User: The target is a STAS domain-containing protein from Myxococcota: MHFSQVPSAFESSLDHDVDVDPGREAILRVALRGFIDAGMLRERLEGLAVRIDRRRPDAVLVDLRHVAGYGPGTPTLARDGLALARRAGVRRVALLVSSSVVRIAAQLLARNLDLELRCFPSEPAARRWLAVVDTSN

The starting minibinder is: SGIEKKLRKLKKRLEEEAYKTMEELNKEEDPEEAKRLARKIVELLMEIEGIDAYLAGEPPDFAMPYELMEIVN

In silico complex, binder last:
């Protein structure tokens, strides 16, 4: 939680176009920025649920590199979102993060959800992992 | 500074311990040991966040690690 000093002028946006190229048809890309409060995250997850159900992506790529902080209740919502994605067939989630706390927190949130979650500092590394099918699961 | 260098080194060790403890938790079948491991992870995250806040010159914010404990217990 990093909102104690951050002005309320943060900007939040969601970029969740499905990234389609030859050989990888179902990666949903989501980008968040600014301060992420629970109300905004809930609305974004509701919209993502519709897109996930319609497009049935195999993987989700979440860019958190420009997030300034997380409001109360967002870890619970994030776990709910991961569980929803898994029920809809998502098998891999790649996070673009730089914060060690967020990386470790994400591993806790994914515990026992039967999906692979990994954190990367760069988008190319994440996309390479999402493209590889030589590992179990 | 020398203090900052020592704190970054400590942070790296705490991160390694947190990941190691997470691997142990993922394999643990005993509910009481799992609770102990999860609590240890949260404590490590609090220490890491404290180091990051000190290096940034800001007070630490522990809300997210405490919420994580509720989720994983």
């Amino acid at each position: 939680m990093h909102f104690s000093q951050v002005p309320s002028a943060f900007e939040s946006s969601l970029d969740h176009d499905v990234d389609v190229d030859p050989g990888r048809e179902a990666i949903l890309r989501v980008a968040l920025r600014g301060f992420i409060d629970a109300g905004m995250l809930r609305e974004r997850l509701e919209g993502l649920a519709v897109r996930i159900d319609r497009r049935r992506p195999d993987a989700v790529l979440v860019d958190l590199r420009h997030v300034a902080g997380y409001g109360p209740g967002t870890p619970t919502l994030a776990r709910d979102g991961l569980a929803l994605a898994r029920r809809a067939g998502v098998r891999r989630v790649a996070l673009l993060v730089s914060s060690s706390v967020v990386r470790i927190a994400a591993q806790l949130l994914a515990r026992n959800l039967d999906l692979e979650l990994r954190c990367f500092p760069s988008e190319p590394a994440a996309r390479r992992w999402l493209a590889v099918v030589d590992t179990s699961n | 500074s020398g203090i900052e260098k020592k704190l970054r080194k400590l942070k790296k060790r705490l991160e390694e311990e947190a990941y190691k403890t997470m691997e142990e938790l993922n394999k643990e079948e005993d509910p009481e040991e799992a609770k102990r491991l999860a609590r240890k992870i949260v404590e490590l995250l609090m220490e890491i966040e404290g180091i990051d806040a000190y290096l940034a010159g800001e007070p630490p914010d522990f809300a997210m690690p405490y919420e994580l404990m509720e989720i994983v217990n």

Where do they meet?

Model: The binder's three helices cover a largely hydrophobic target patch: Val101, Ile104, Ala105, Leu108 and Leu109, with Pro72 and Pro75 alongside. Polar target residues, including Thr76, Arg79, Ser100, Arg103, Gln107 and Arg111, border it. All structures and binding changes here are computational predictions, not observations.

User: What does Ile71→Met do in the binder's third helix?

Model: The modelled interface improves greatly, and this variant becomes the running best. Like isoleucine, methionine packs against the target's Pro75, Thr76, Arg79 and Leu109, while binder Leu45 gains contact with target Ala105. The longer, flexible side chain may let the helices settle more snugly.

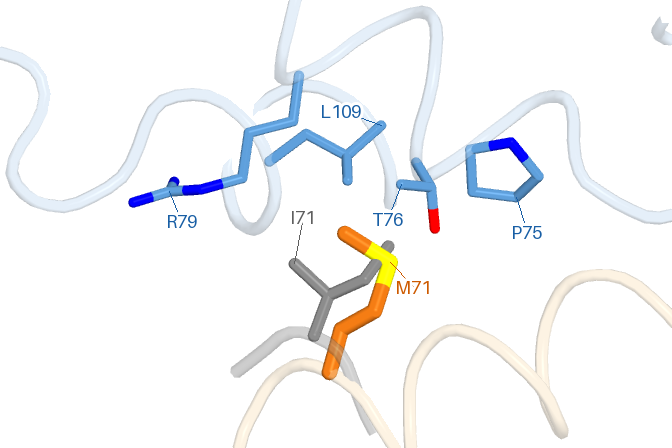
Ile71→Met, with the old side chain gray, the new one orange, and target Pro75, Thr76, Arg79 and Leu109 blue. Here and below, any dashes link polar atoms that lie close in one sampled model; the text follows the consensus of the predictions, so the two can differ.

User: And Ala18→Met with Asn26→Tyr, in the first helix?

Model: The modelled interface deteriorates sharply. Met18 packs on target Ile104, which alanine only grazed, but Tyr26 loses asparagine's faint contact with target Arg111. Binder Glu15 and Leu45 also lose some packing, so the added bulk may displace the binder.

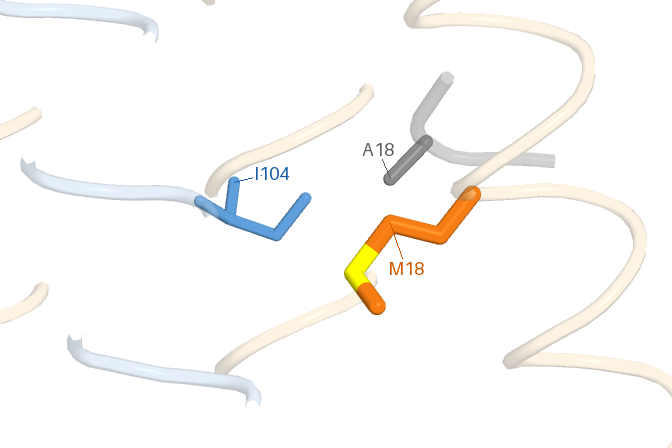
Ala18→Met beside target Ile104.

User: What about Val42→Glu in the second helix?

Model: It brings a large deterioration in the modelled interface, with no reliable pose. Valine only brushes target Leu108, but a charge beside that hydrophobic residue is probably costly.

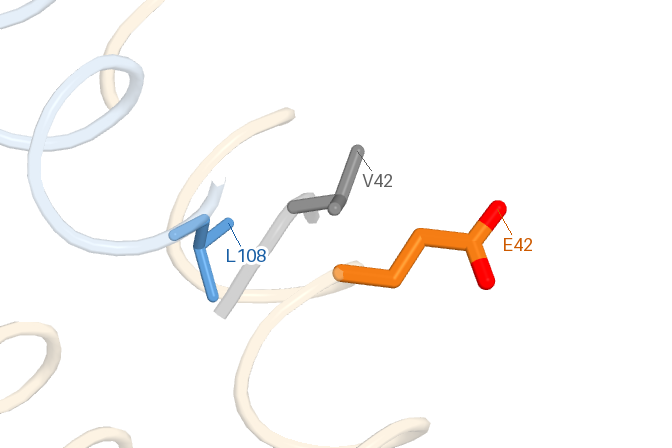
Val42→Glu near target Leu108, with the variant laid onto the earlier pose.

User: Val42→Tyr with Leu45→Ile?

Model: The modelled interface deteriorates badly. Tyr42 packs more against target Leu108, while Ile45 keeps target Val101 and Ile104 but loses Ala105. Either the ring's bulk or isoleucine's different branching could spoil the fit.

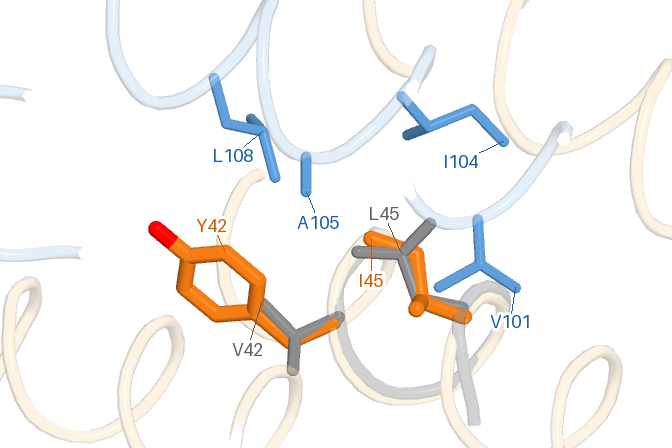
Leu45→Ile and Val42→Tyr with target Val101, Ile104, Ala105 and Leu108.

User: How does Glu15→Ala fare, in the first helix?

Model: Alone, it makes the modelled interface deteriorate greatly. Glutamate packs against target Ser100 and hydrogen-bonds to it, whereas alanine only skims Ser100 and Ile104. That bond probably anchors this edge of the site.

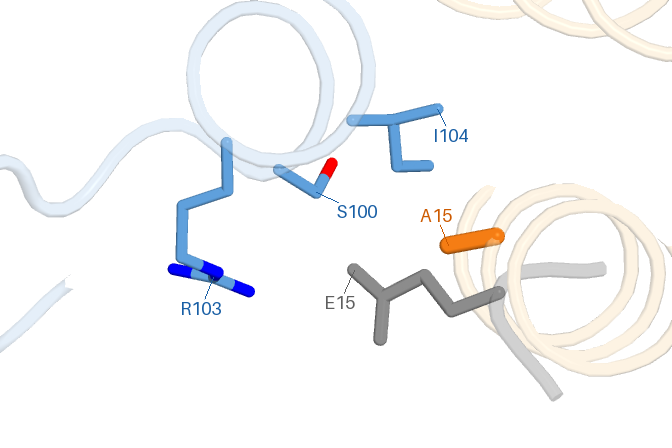
Glu15→Ala with target Ser100, Arg103 and Ile104.

User: And Glu15→Arg with Ile41→Leu?

Model: The modelled interface deteriorates steeply. Arg15 loses the hydrogen bond to target Ser100. In the second helix, Leu41 adds target Ile104 to its Leu108 contact, but binder Leu45 loses Ala105. The missing bond is a plausible cause, though neither change is isolated.

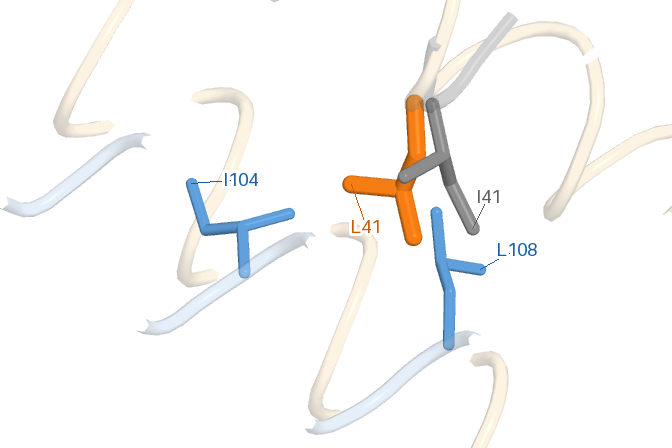
Ile41→Leu with target Ile104 and Leu108.

User: What of Glu15→Ala, Leu25→Phe and Ala34→Ser together?

Model: The modelled interface suffers a large deterioration, and the pose is uncertain. In the running best, Leu25 rests on target Arg111 and Ala34 grazes it. Glu15→Ala is damaging alone, so this says little about the other two changes.

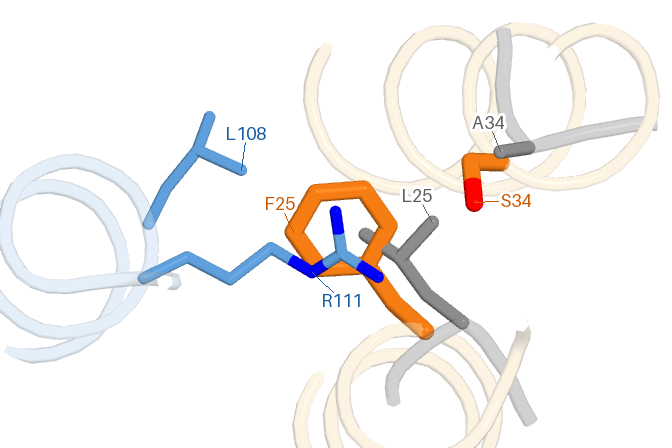
Leu25→Phe and Ala34→Ser near target Leu108 and Arg111.

User: Tyr19→Glu with Met22→Leu, in the first helix?

Model: The modelled interface improves, giving a new running best. Position 19 trades packing on target Ile104 for a salt bridge with Arg103. Leu22 keeps target Gln107 but here loses Leu108. The charge pairing is a likely contributor, although the changes come together.

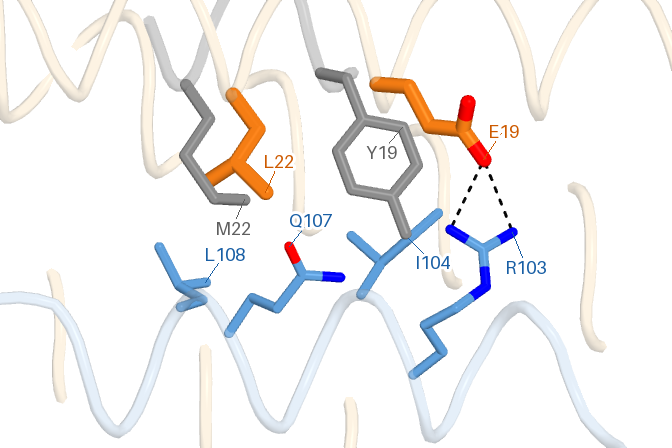
Tyr19→Glu and Met22→Leu with target Arg103, Ile104, Gln107 and Leu108.

User: And Glu19→Asp, Glu43→Arg and Ala63→Thr?

Model: The modelled interface improves, and all three are carried forward. The shorter Asp19 keeps the salt bridge to target Arg103. In the third helix, Thr63 reaches target Pro72, which alanine does not, while position 43 stays off the target. The added packing may help, but no single change can be credited.

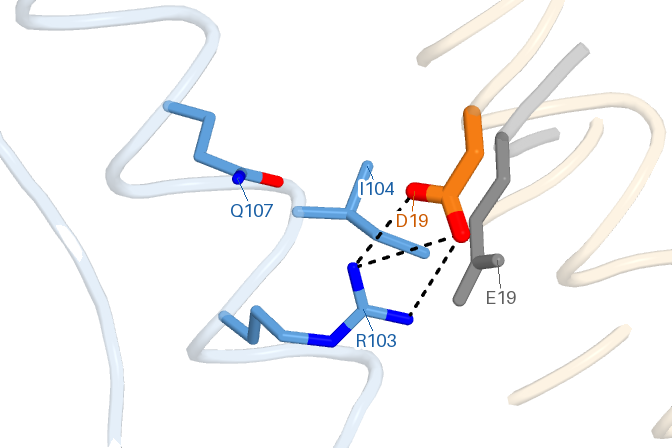
Glu19→Asp with target Arg103, Ile104 and Gln107.

User: What about Ala34→Gly with Glu58→Met?

Model: The modelled interface is essentially unchanged, so the running best stands. Neither position 34, in the second helix, nor 58, in a loop, steadily touches the target before or after.

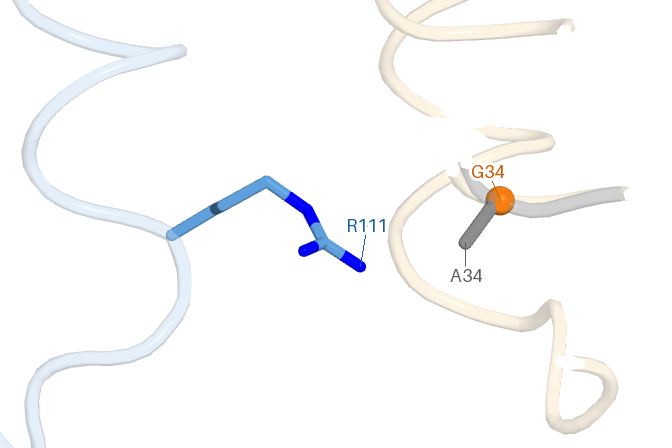
Ala34→Gly with target Arg111.

User: Leu22→Ser with Ile41→Phe?

Model: The modelled interface deteriorates greatly. In the running best, Leu22 packs on target Gln107 and Leu108, whereas serine hardly reaches Gln107. Phe41 spreads from Leu108 onto target Ile104 and Gln107, but may crowd the site or fail to replace the lost packing.

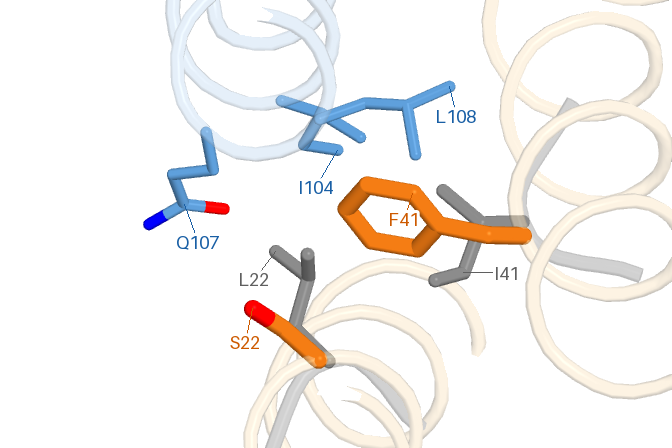
Ile41→Phe and Leu22→Ser with target Ile104, Gln107 and Leu108.

User: How about Asp19→Arg, Val42→Tyr and Glu49→Phe?

Model: A severe deterioration of the modelled interface follows, with no dependable pose. Arginine replaces the partner of target Arg103 with a like charge, and rings replace residues that only brush target Leu108 and Val101. Repulsion and crowding are both plausible.

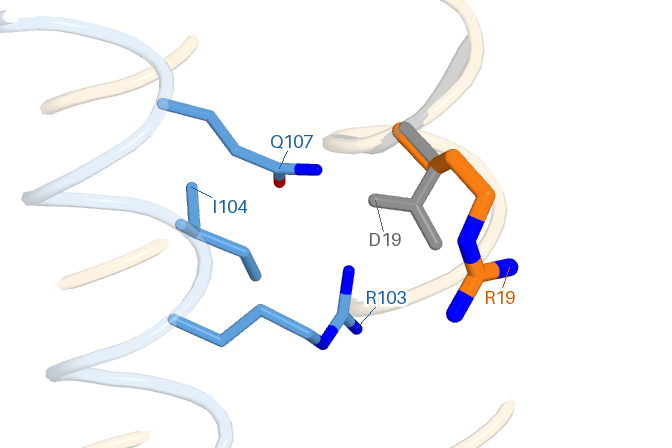
Asp19→Arg near target Arg103, Ile104 and Gln107, with the variant laid onto the earlier pose.

User: And Leu22→Phe, Ala34→Lys and Glu49→Ser?

Model: The modelled interface holds about level, and none is kept. Phe22 covers target Gln107 and Leu108 as leucine does, suggesting room for different large hydrophobic residues. Lys34 stays clear of the target, and Ser49, like glutamate, just grazes its Val101.

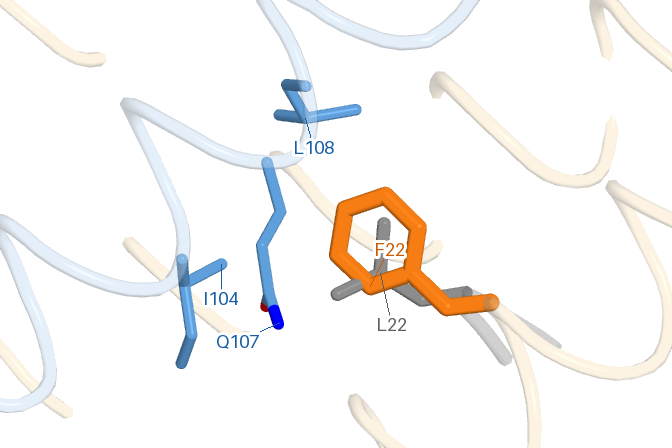
Leu22→Phe with target Ile104, Gln107 and Leu108.

User: What does Leu25→Ile do?

Model: It leaves the modelled interface much the same, so leucine stays. Both isomers lie against target Arg111, whose long side chain apparently accommodates either shape.

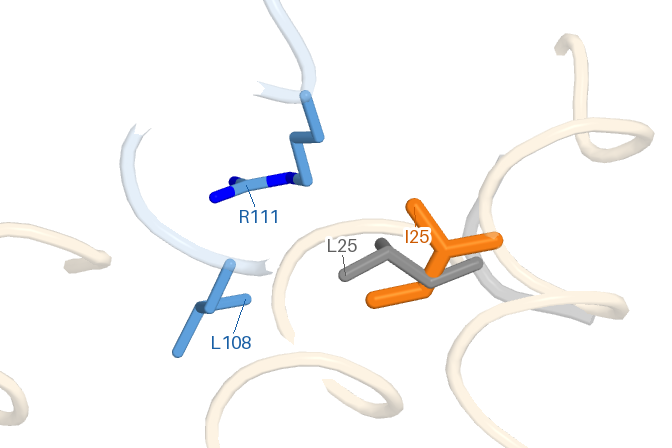
Leu25→Ile with target Leu108 and Arg111.

User: Asn26→Trp, Met71→Leu and Val72→Phe?

Model: The modelled interface deteriorates heavily, and the binder docks differently. Position 26 leaves target Arg111, and its tryptophan packs on target Tyr70, Pro75, Val101 and Ala105. Binder Leu71 moves to target Ser100 and Ile104, while Phe72 loses valine's light touch on Leu108. The rearrangement obscures each change's role.

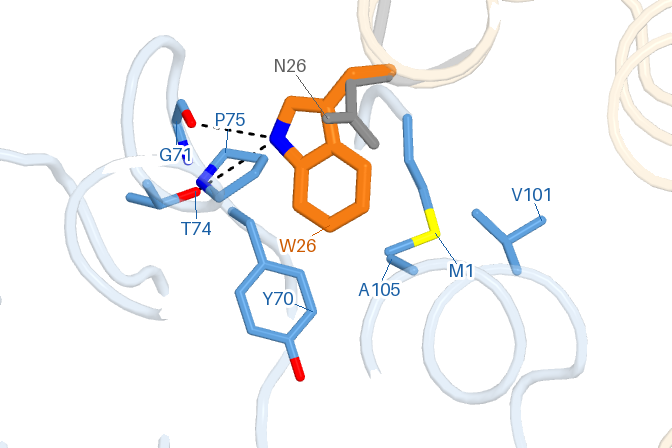
Asn26→Trp with target Tyr70, Pro75, Val101 and Ala105, with the old binder laid onto the new pose.

User: And Asp52→Ser with Glu67→Tyr?

Model: The modelled interface deteriorates. In the third helix, Tyr67 still packs on target Pro72 and Pro75 but loses glutamate's hydrogen bond to the Gly73 backbone, which may explain the decline. Ser52 also gives up a faint contact with target Val101.

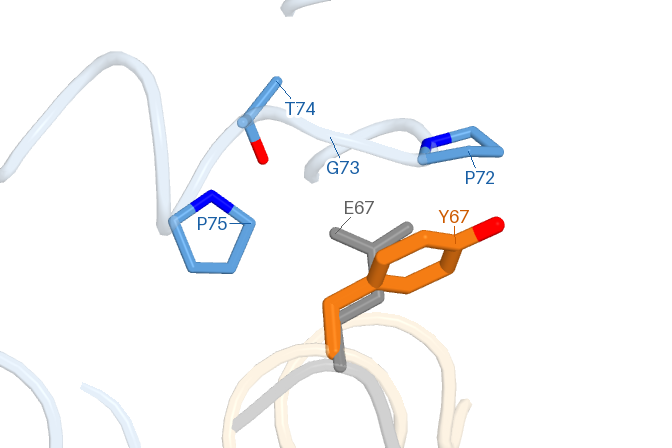
Glu67→Tyr with target Pro72, Gly73, Thr74 and Pro75.

User: What about Lys11→Tyr, Ala34→Leu and Glu58→Lys?

Model: There is little change in the modelled interface, and the running best stays. Tyr11 packs on target Ser100, which lysine only skims, Leu34 now brushes target Arg111, and Lys58 makes no steady contact. These peripheral additions seem to count for little.

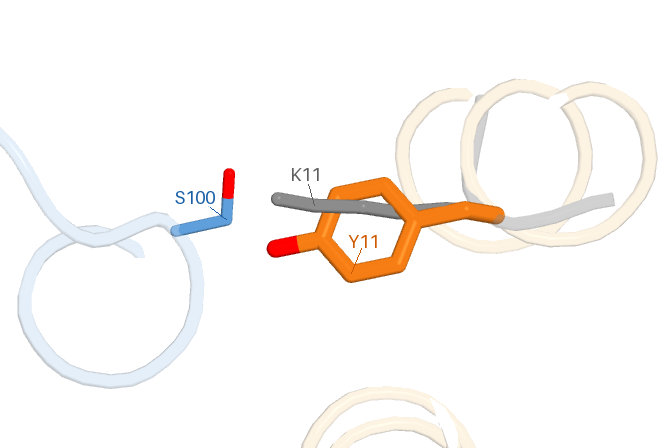
Lys11→Tyr beside target Ser100.

User: Ala34→Glu, Ile48→His and Met71→Asn?

Model: The modelled interface deteriorates greatly. Asn71 hydrogen-bonds to target Thr76 and Arg79 but loses packing on Pro75 and Arg79. His48 puts a polar ring where isoleucine meets target Val101, and Glu34 only grazes target Arg111. The new bonds probably cannot repay the loss of hydrophobic character.

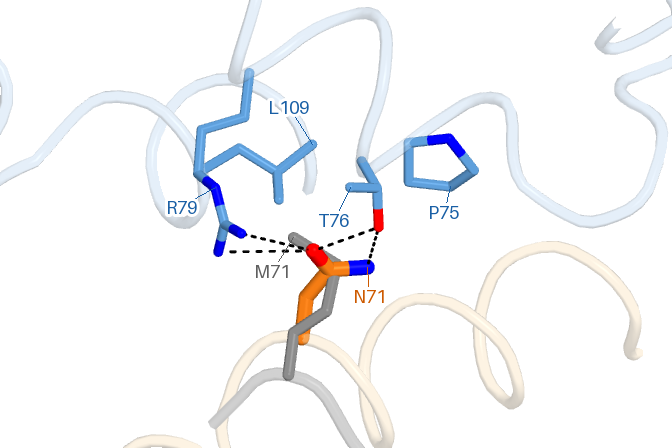
Met71→Asn with target Pro75, Thr76, Arg79 and Leu109.

User: Which design is best overall?

Model: The one carrying Tyr19→Asp, Met22→Leu, Glu43→Arg, Ala63→Thr and Ile71→Met. Its interface is confidently modelled and predicted to be far better than the starting one.

Its sequence is: SGIEKKLRKLKKRLEEEADKTLEELNKEEDPEEAKRLARKIVRLLMEIEGIDAYLAGEPPDFTMPYELMEMVN

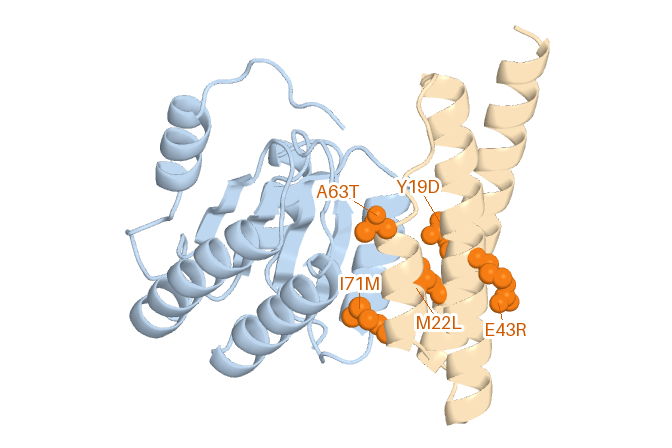
The final complex, with the target pale blue, the binder pale orange, and side chains that differ from the start as orange spheres.

User: What does this target want from a binder?

Model: The predictions favor a closely fitted hydrophobic center. Binder Ile41, Leu45, Ile48 and Leu68 cover the target's patch from Val101 to Leu109, and Met71 lies between target Pro75 and Leu109, the one improvement traceable to a single change. Position 22 suits a large hydrophobic residue, and 25 takes leucine or isoleucine.

Around that center, they favor Glu15 bonding to target Ser100, an acidic residue at 19 facing target Arg103, and Glu67 bonding to the target's Gly73 backbone, with Thr63 on target Pro72 possibly helping. Binder positions 34 and 58 appear tolerant.

They argue against removing Glu15 or putting glutamate at 42. Less certainly, since these changes come in combinations, they discourage bulky residues at 18, 26 and 42, a positive charge at 19, and polar residues at 22, 48 and 71.